# Side-chain swaps in a minibinder against a Tc1-like transposase DDE domain

The target is a bacterial Tc1-like transposase DDE domain-containing protein.

Target sequence: MWKKAQPSMDLARLVFIDESGAKTNMTRLYSRAIAGQRAIDDAPSGHWCTTTMISSVRLDGSTACMVVDGATTKDIFEAYVEQILLPTIKAGDIVVLDNLSAHKSQKVRELIESVGAELWYLPAYSPDLNPIEKMWSKIKSILRTLKARTEKALIDAIAKALDTVTANDVKGWFESCGY

Starting binder sequence: MEKEIEEKLKDDPEAKRLAKILLRILKKFNLKRVTLFLFDKKSGKKLRKIYIDVEKGGGIIEYTSEDKN

Structure prediction before any mutation:
Amino acid sequence: MWKKAQPSMDLARLVFIDESGAKTNMTRLYSRAIAGQRAIDDAPSGHWCTTTMISSVRLDGSTACMVVDGATTKDIFEAYVEQILLPTIKAGDIVVLDNLSAHKSQKVRELIESVGAELWYLPAYSPDLNPIEKMWSKIKSILRTLKARTEKALIDAIAKALDTVTANDVKGWFESCGY
Amino acid sequence: MEKEIEEKLKDDPEAKRLAKILLRILKKFNLKRVTLFLFDKKSGKKLRKIYIDVEKGGGIIEYTSEDKN
């Protein structure tokens, strides 16, 4: 059903939203796995923090990315939609979410519909239909090269990574997902 | 924290509005830090960062924007 509708969609109206995690020691964890050896057990004793990015993306490269410490909750996601996302959308837009239970909120649906937009859910288990997953891939690749060791450095690294996202990138990601 | 938002973002009313929203979210959910990055292609407005951190030093707000010319 979804794949039959993809060629007829007005792509400029689509707004994809998703969440992704980021951590201050991502490069260390990845390097251990790749090297096939255990890391030195006496790594710095500082706490790495779980940081969550919640973002939207449009075909033209427009984004609204909120970053919070810790895991998101349904209530935090609802606040993002109400306070950050809604001012960026207009009547006729189509907001697209993945099929996670945390995103299935009557409040979120009512908020989006209140501005004349529609809410659509991707089919279950369909990350290949979500262009924002490609954006997360690019951002995380850049974060691994920047090797942020503090939370503030991580925020600055995310800023740099987001700066690399171009409208051409996003157009390519939409095309690669069949849009 | 409100006074610091008024002072640091006095010349950017939209960023000031967003910073106040972020502060409310931070307080409502007892978050230690919140950041917003916003790029609107149609307007050309790019808000590189509004970063609010209340864990250390009684609060820190960092703000970076790109001007259109």

Every structure and outcome here comes from computational prediction, with nothing measured in an experiment.

## Trial 1: L22K/I25V

Problem: The starting binder is the first reference, the design to beat. How does L22K/I25V, in its second helix, compare?

Solution: It comes out far behind in the prediction and is dropped. Binder L22 lightly contacts target M66 and I84, while binder I25 grazes target M66, A79 and Q83. The variant cannot be placed reliably, so its contacts are unknown. Adding charge and removing bulk beside this largely nonpolar patch may spoil the fit.

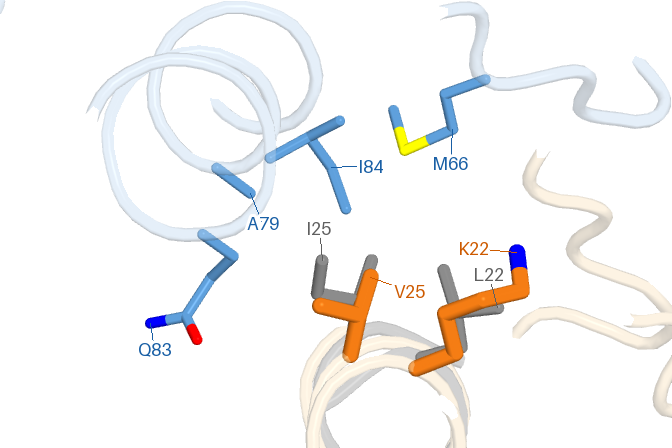
L22K/I25V is shown near target M66, A79, Q83 and I84, with old side chains gray, new ones orange and target residues blue. These views use one predicted model apiece and draw its polar contacts as dashes; the text goes by what most predictions agree on, which may be fewer bonds.

## Trial 2: T35V/E62K

Problem: What does T35V/E62K do in the binder's first and third strands?

Solution: The prediction is essentially unchanged, and the reference stays. Valine keeps threonine's backbone hydrogen bond to target V67 and its contact with target I155, suggesting that the hydroxyl is dispensable. Reversing the charge at binder position 62 removes a salt bridge to target K152 without evident net cost.

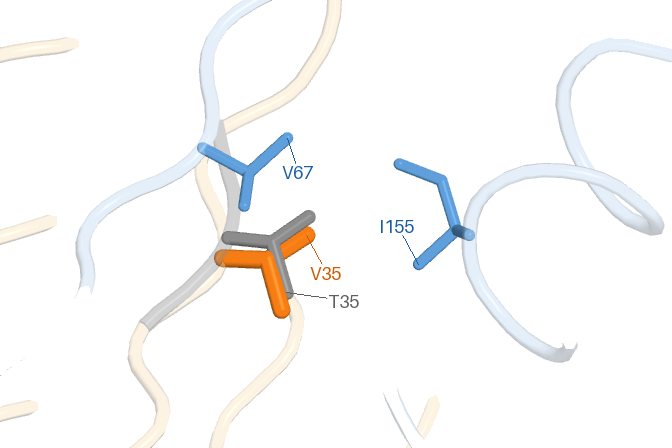
T35V is shown with target V67 and I155.

## Trial 3: F29Y/L36Y

Problem: F29Y/L36Y puts tyrosines in the binder's second helix and first strand. What follows?

Solution: The pair is predicted to destabilize the complex and is discarded. Binder Y29 meets target D75, I76 and A79, as phenylalanine does. Binder Y36 reaches beyond target I84 to A64, C65 and M66. Its bulk or hydroxyl may suit that nonpolar surface poorly, though either swap could be responsible.

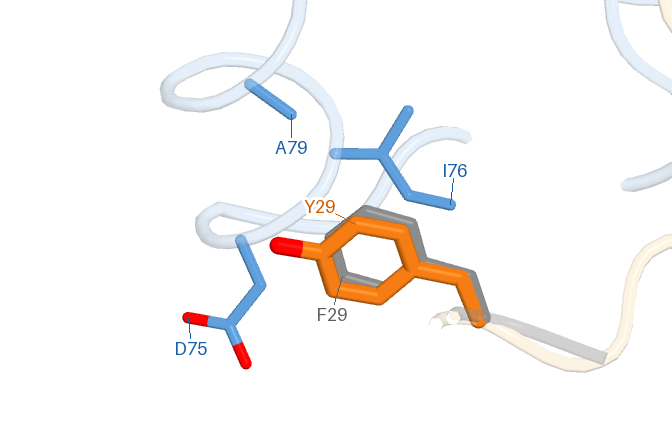
F29Y appears beside target D75, I76 and A79.

## Trial 4: K41M/K49Q

Problem: How does the binder fare with K41M/K49Q, which replaces lysines in a loop and the second strand?

Solution: It comes out ahead in the prediction and becomes the reference. Binder M41 retains lysine's contact with target D60 and its backbone hydrogen bond to target S62. Binder Q49 gives up a salt bridge to target D156 and only skims I155 and A159. Elsewhere, binder L47 and K68 gain contact with target D163, and K68 hydrogen-bonds to the backbone of target L162. These additions may explain the gain, but neither swap can be credited alone.

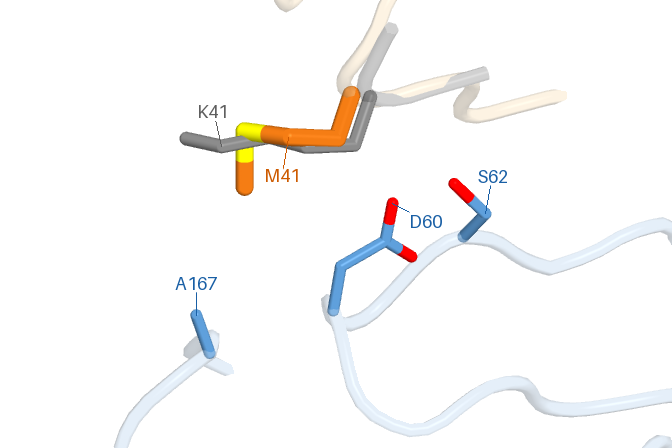
K41M is drawn with target D60, S62 and A167.

## Trial 5: V34I/D40E

Problem: V34I/D40E lengthens two side chains in the binder's first strand. Does it matter?

Solution: The variant ties with the reference in the prediction and is not kept. Binder I34 adds target V68 to the existing M66 contact, while binder E40, like aspartate, makes only glancing contact. There seems to be room for extra carbon, with no net reward.

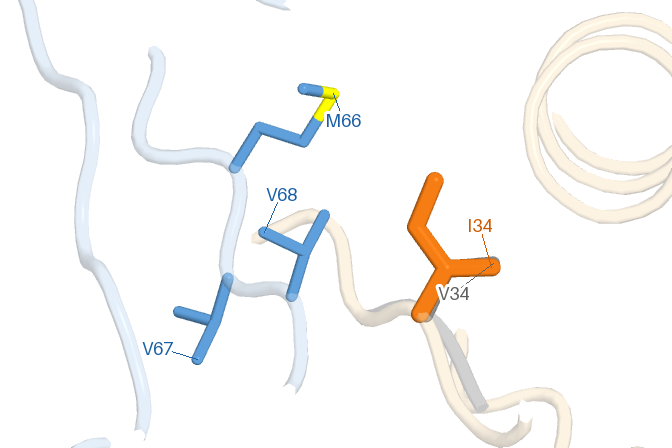
V34I is shown alongside target M66, V67 and V68.

## Trial 6: I21L/Q49I

Problem: What comes of I21L/Q49I, in the binder's second helix and second strand?

Solution: These swaps are predicted to destabilize the complex greatly, so the reference stands. Binder L21 still meets target Q83, and binder I49 only grazes target A159. Binder Y51 loses target K152 and I155, and binder F39 loses target G61. Disturbed neighbors may contribute, but the contacts do not clearly explain so large a drop.

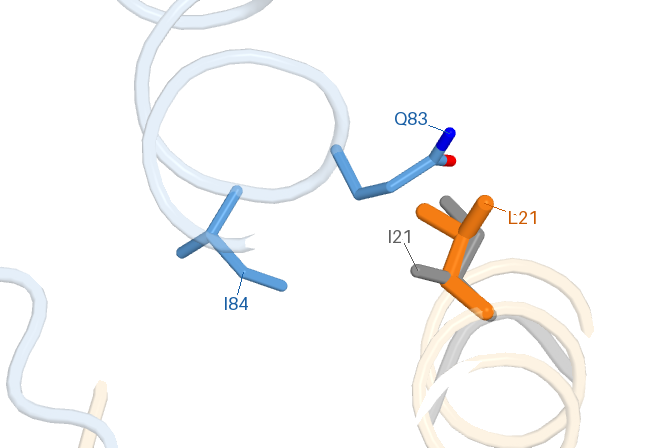
I21L appears with target Q83 and I84.

## Trial 7: T35I/L38F

Problem: How does T35I/L38F, which adds nonpolar bulk to the binder's first strand, compare?

Solution: It comes out about level in the prediction and is set aside. Binder I35 preserves the backbone bond to target V67 and the contact with I155. Binder F38 reaches target T88 as well as A64, but binder F37 loses side-chain contact with target C65 and V67. Gains and losses may cancel.

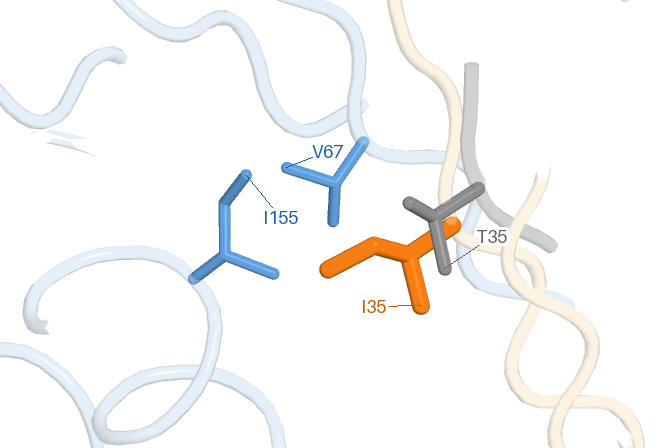
T35I is drawn beside target V67 and I155.

## Trial 8: I21V/I60K

Problem: What is the effect of I21V/I60K, in the binder's second helix and third strand?

Solution: Predicted stability hardly moves, and the reference remains. The smaller V21 still rests against target Q83, and binder L22 gains contact with target M66. Binder position 60 has no persistent target contact before or after, which may be why lysine is tolerated.

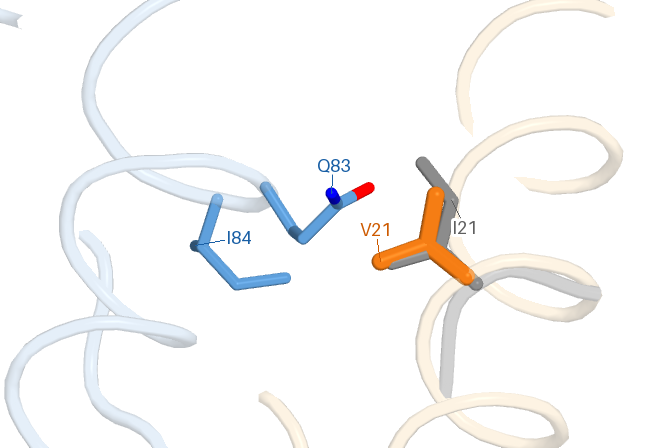
I21V is shown near target Q83 and I84.

## Trial 9: L36Q/L38V

Problem: L36Q/L38V replaces two leucines in the binder's first strand. How does the complex respond?

Solution: A large destabilization is predicted, and the swaps are dropped. Binder L36 lies against target M66 and I84, whereas glutamine keeps only I84. Binder V38 still contacts target A64. A polar amide on a hydrophobic patch is a plausible cause, although the shorter valine may contribute.

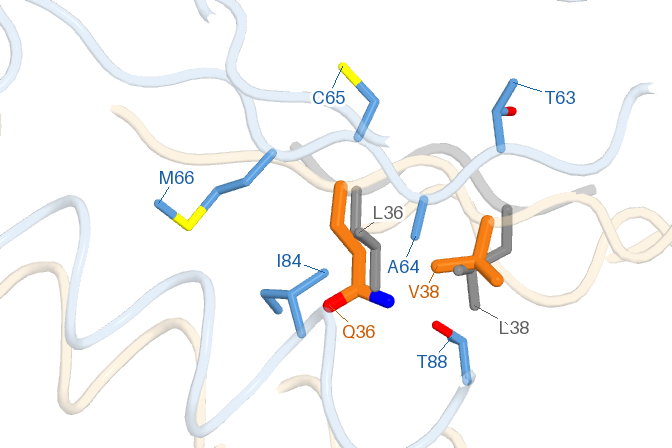
L36Q/L38V appears with target T63, A64, C65, M66, I84 and T88.

## Trial 10: R33F/L38K

Problem: What happens when R33F/L38K relocates a positive charge along the binder's first strand?

Solution: The design comes out behind in the prediction and is not retained. Binder F33 spreads over more of the target, including V67, V68 and I155, but forfeits arginine's salt bridge to target D69. Binder K38 only brushes target A64, where leucine sits snugly. Either loss could outweigh the ring's new contacts.

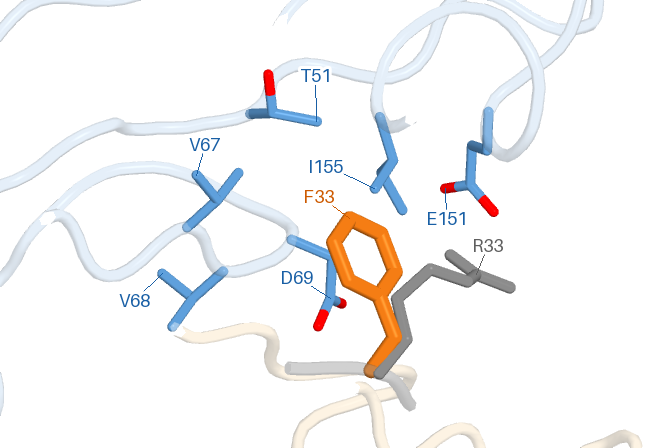
R33F is shown among target T51, V67, V68, D69, E151 and I155.

## Trial 11: F39I/M41K

Problem: F39I/M41K alters the binder's first strand and restores the lysine in the following loop. Where does it land?

Solution: It lands behind the reference in the prediction and is discarded. Binder I39 keeps the backbone bond to target T63 and trades contact with target G61 for T63 and L162. Binder K41 holds on to target D60 and S62, but binder K68 loses its links to target L162, D163 and V165. That loss may matter, though this trial cannot separate the swaps.

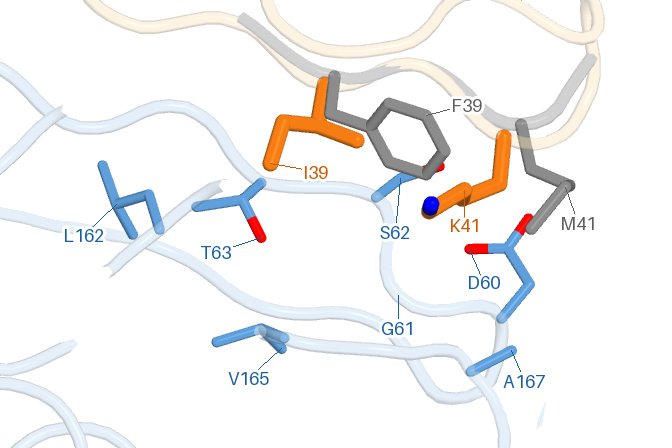
F39I/M41K is drawn with target D60, G61, S62, T63, L162, V165 and A167.

## Trial 12: L36F/L38Y

Problem: How do the aromatic rings of L36F/L38Y fare in the binder's first strand?

Solution: They are predicted to destabilize the complex, so both leucines stay. Binder F36 adds target A64 and C65 to its contacts, and binder Y38 remains on target A64. However, binder K32 and R33 lose their backbone hydrogen bonds to target D69, suggesting that the rings shift the strand.

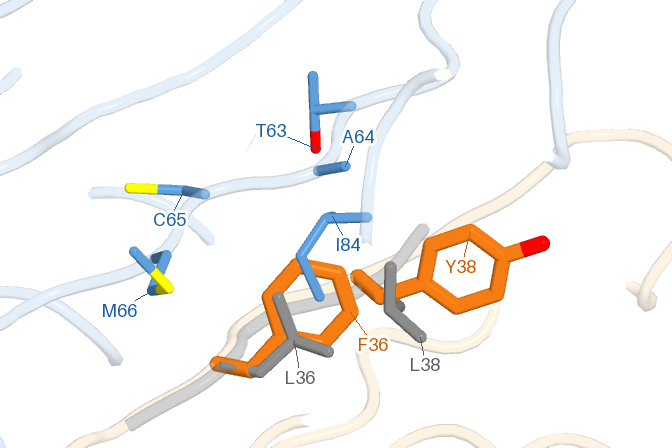
L36F/L38Y is shown against target T63, A64, C65, M66 and I84.

## Trial 13: I21A/F39I

Problem: I21A/F39I shrinks side chains in the binder's second helix and first strand. What results?

Solution: The pair is predicted to stabilize the complex, and this design becomes the reference. Binder A21 still contacts target Q83, while binder L18 now reaches target I84 and binder L22 reaches target M66 and I84. Alanine may let the helix settle closer. Binder I39 again exchanges target G61 for side-chain contact with T63 and L162.

F39I also appears in trial 11, so the accompanying swap matters, but its own contribution remains unknown. The backbone bonds to target D69 vanish here too, so their loss alone is unlikely to explain trial 12.

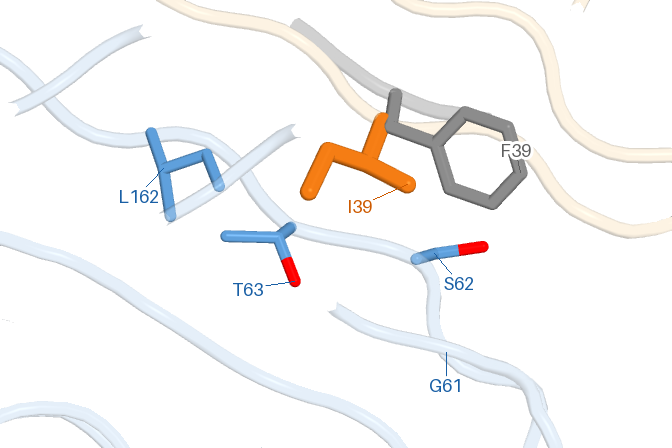
F39I appears beside target G61, S62, T63 and L162.

## Trial 14: I39Y/Y51I

Problem: What does I39Y/Y51I do by exchanging residues between the binder's first and second strands?

Solution: The exchange comes out behind in the prediction and is dropped. Binder Y39 keeps the backbone bond to target T63 but loses isoleucine's side-chain contacts with target T63 and L162. Binder position 51 goes from no lasting contact to a faint one with target I155. The lost packing at 39 is a plausible cause.

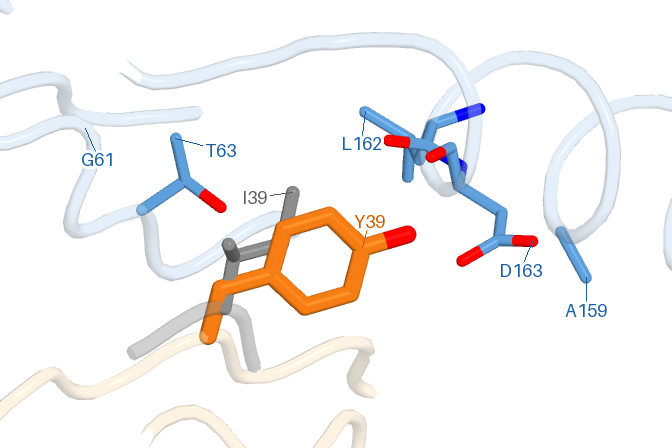
I39Y is shown with target G61, T63, A159, L162 and D163.

## Trial 15: I39N/K56Q

Problem: I39N/K56Q places amides in the binder's first strand and a loop. How does it compare?

Solution: It is predicted to destabilize the complex, leaving the reference in place. Binder N39 maintains the backbone bond, but its polar side chain no longer nestles against target T63 and L162. Binder position 56 has no consistent target contact in either form, which points toward I39N without isolating it.

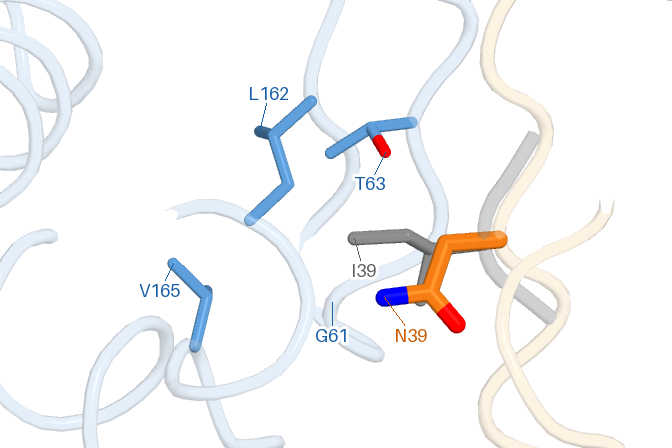
I39N is drawn near target G61, T63, L162 and V165.

## Trial 16: F29M/R33K

Problem: What follows from F29M/R33K, in the binder's second helix and first strand?

Solution: The prediction is about even, and the swaps are not adopted. Binder M29 keeps target D75 and I76 but loses A79. Binder K33 forms a salt bridge with target E151 in place of arginine's with D69. Preserving nonpolar character at one site and positive charge at the other may be enough.

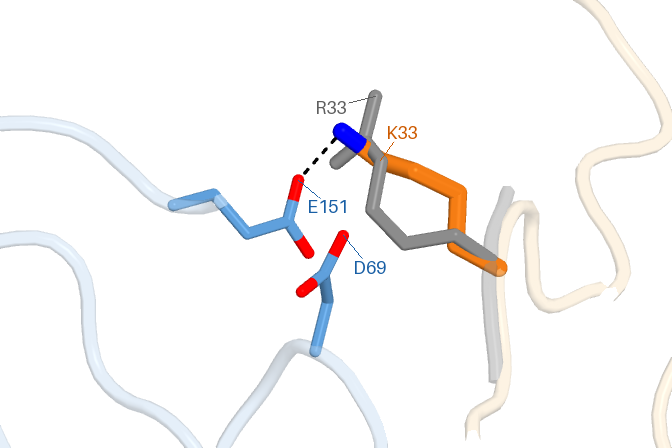
R33K appears with target D69 and E151.

## The design carried forward

The best design overall comes from trial 13. It carries I21A/F39I/K41M/K49Q and comes out ahead of the start in the prediction, with a confidently modelled interface.

Final binder sequence: MEKEIEEKLKDDPEAKRLAKALLRILKKFNLKRVTLFLIDMKSGKKLRQIYIDVEKGGGIIEYTSEDKN

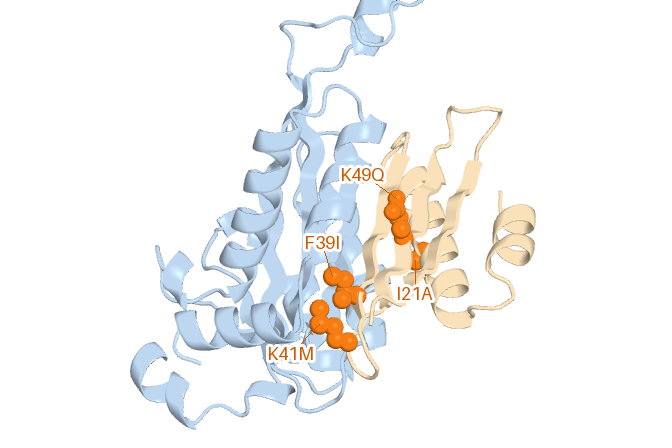
The whole final complex is shown with the target pale blue, the binder pale orange and side chains that differ from the start as orange spheres.

## What this target wants from a binder

The predictions favor a binder strand whose positions 35, 37 and 39 pair through the backbone with target V67, C65 and T63. Because swaps come in pairs, side-chain preferences are inferences. Binder 35 accepts threonine, valine or isoleucine against target I155. Binder F37, never varied, covers target I158, A159 and L162. Leucine looks best at binder 36, against target M66 and I84, while binder 38 accepts leucine or phenylalanine. At binder 39, isoleucine reaches target T63 and L162.

On the binder's helix, the predictions favor a small residue at 21, with nonpolar side chains at 18, 22, 25 and 29 facing the target surface from I76 to I84. They also lean toward methionine at binder 41 and a positive charge at binder 33, near target D69 and E151.

Binder changes to avoid, judging by the designs that fall behind, are lysine at 22 or 38, glutamine or aromatic rings at 36, tyrosine or asparagine at 39, and the I21L/Q49I pair. Extra contacts from a larger side chain do not by themselves promise stronger predicted binding.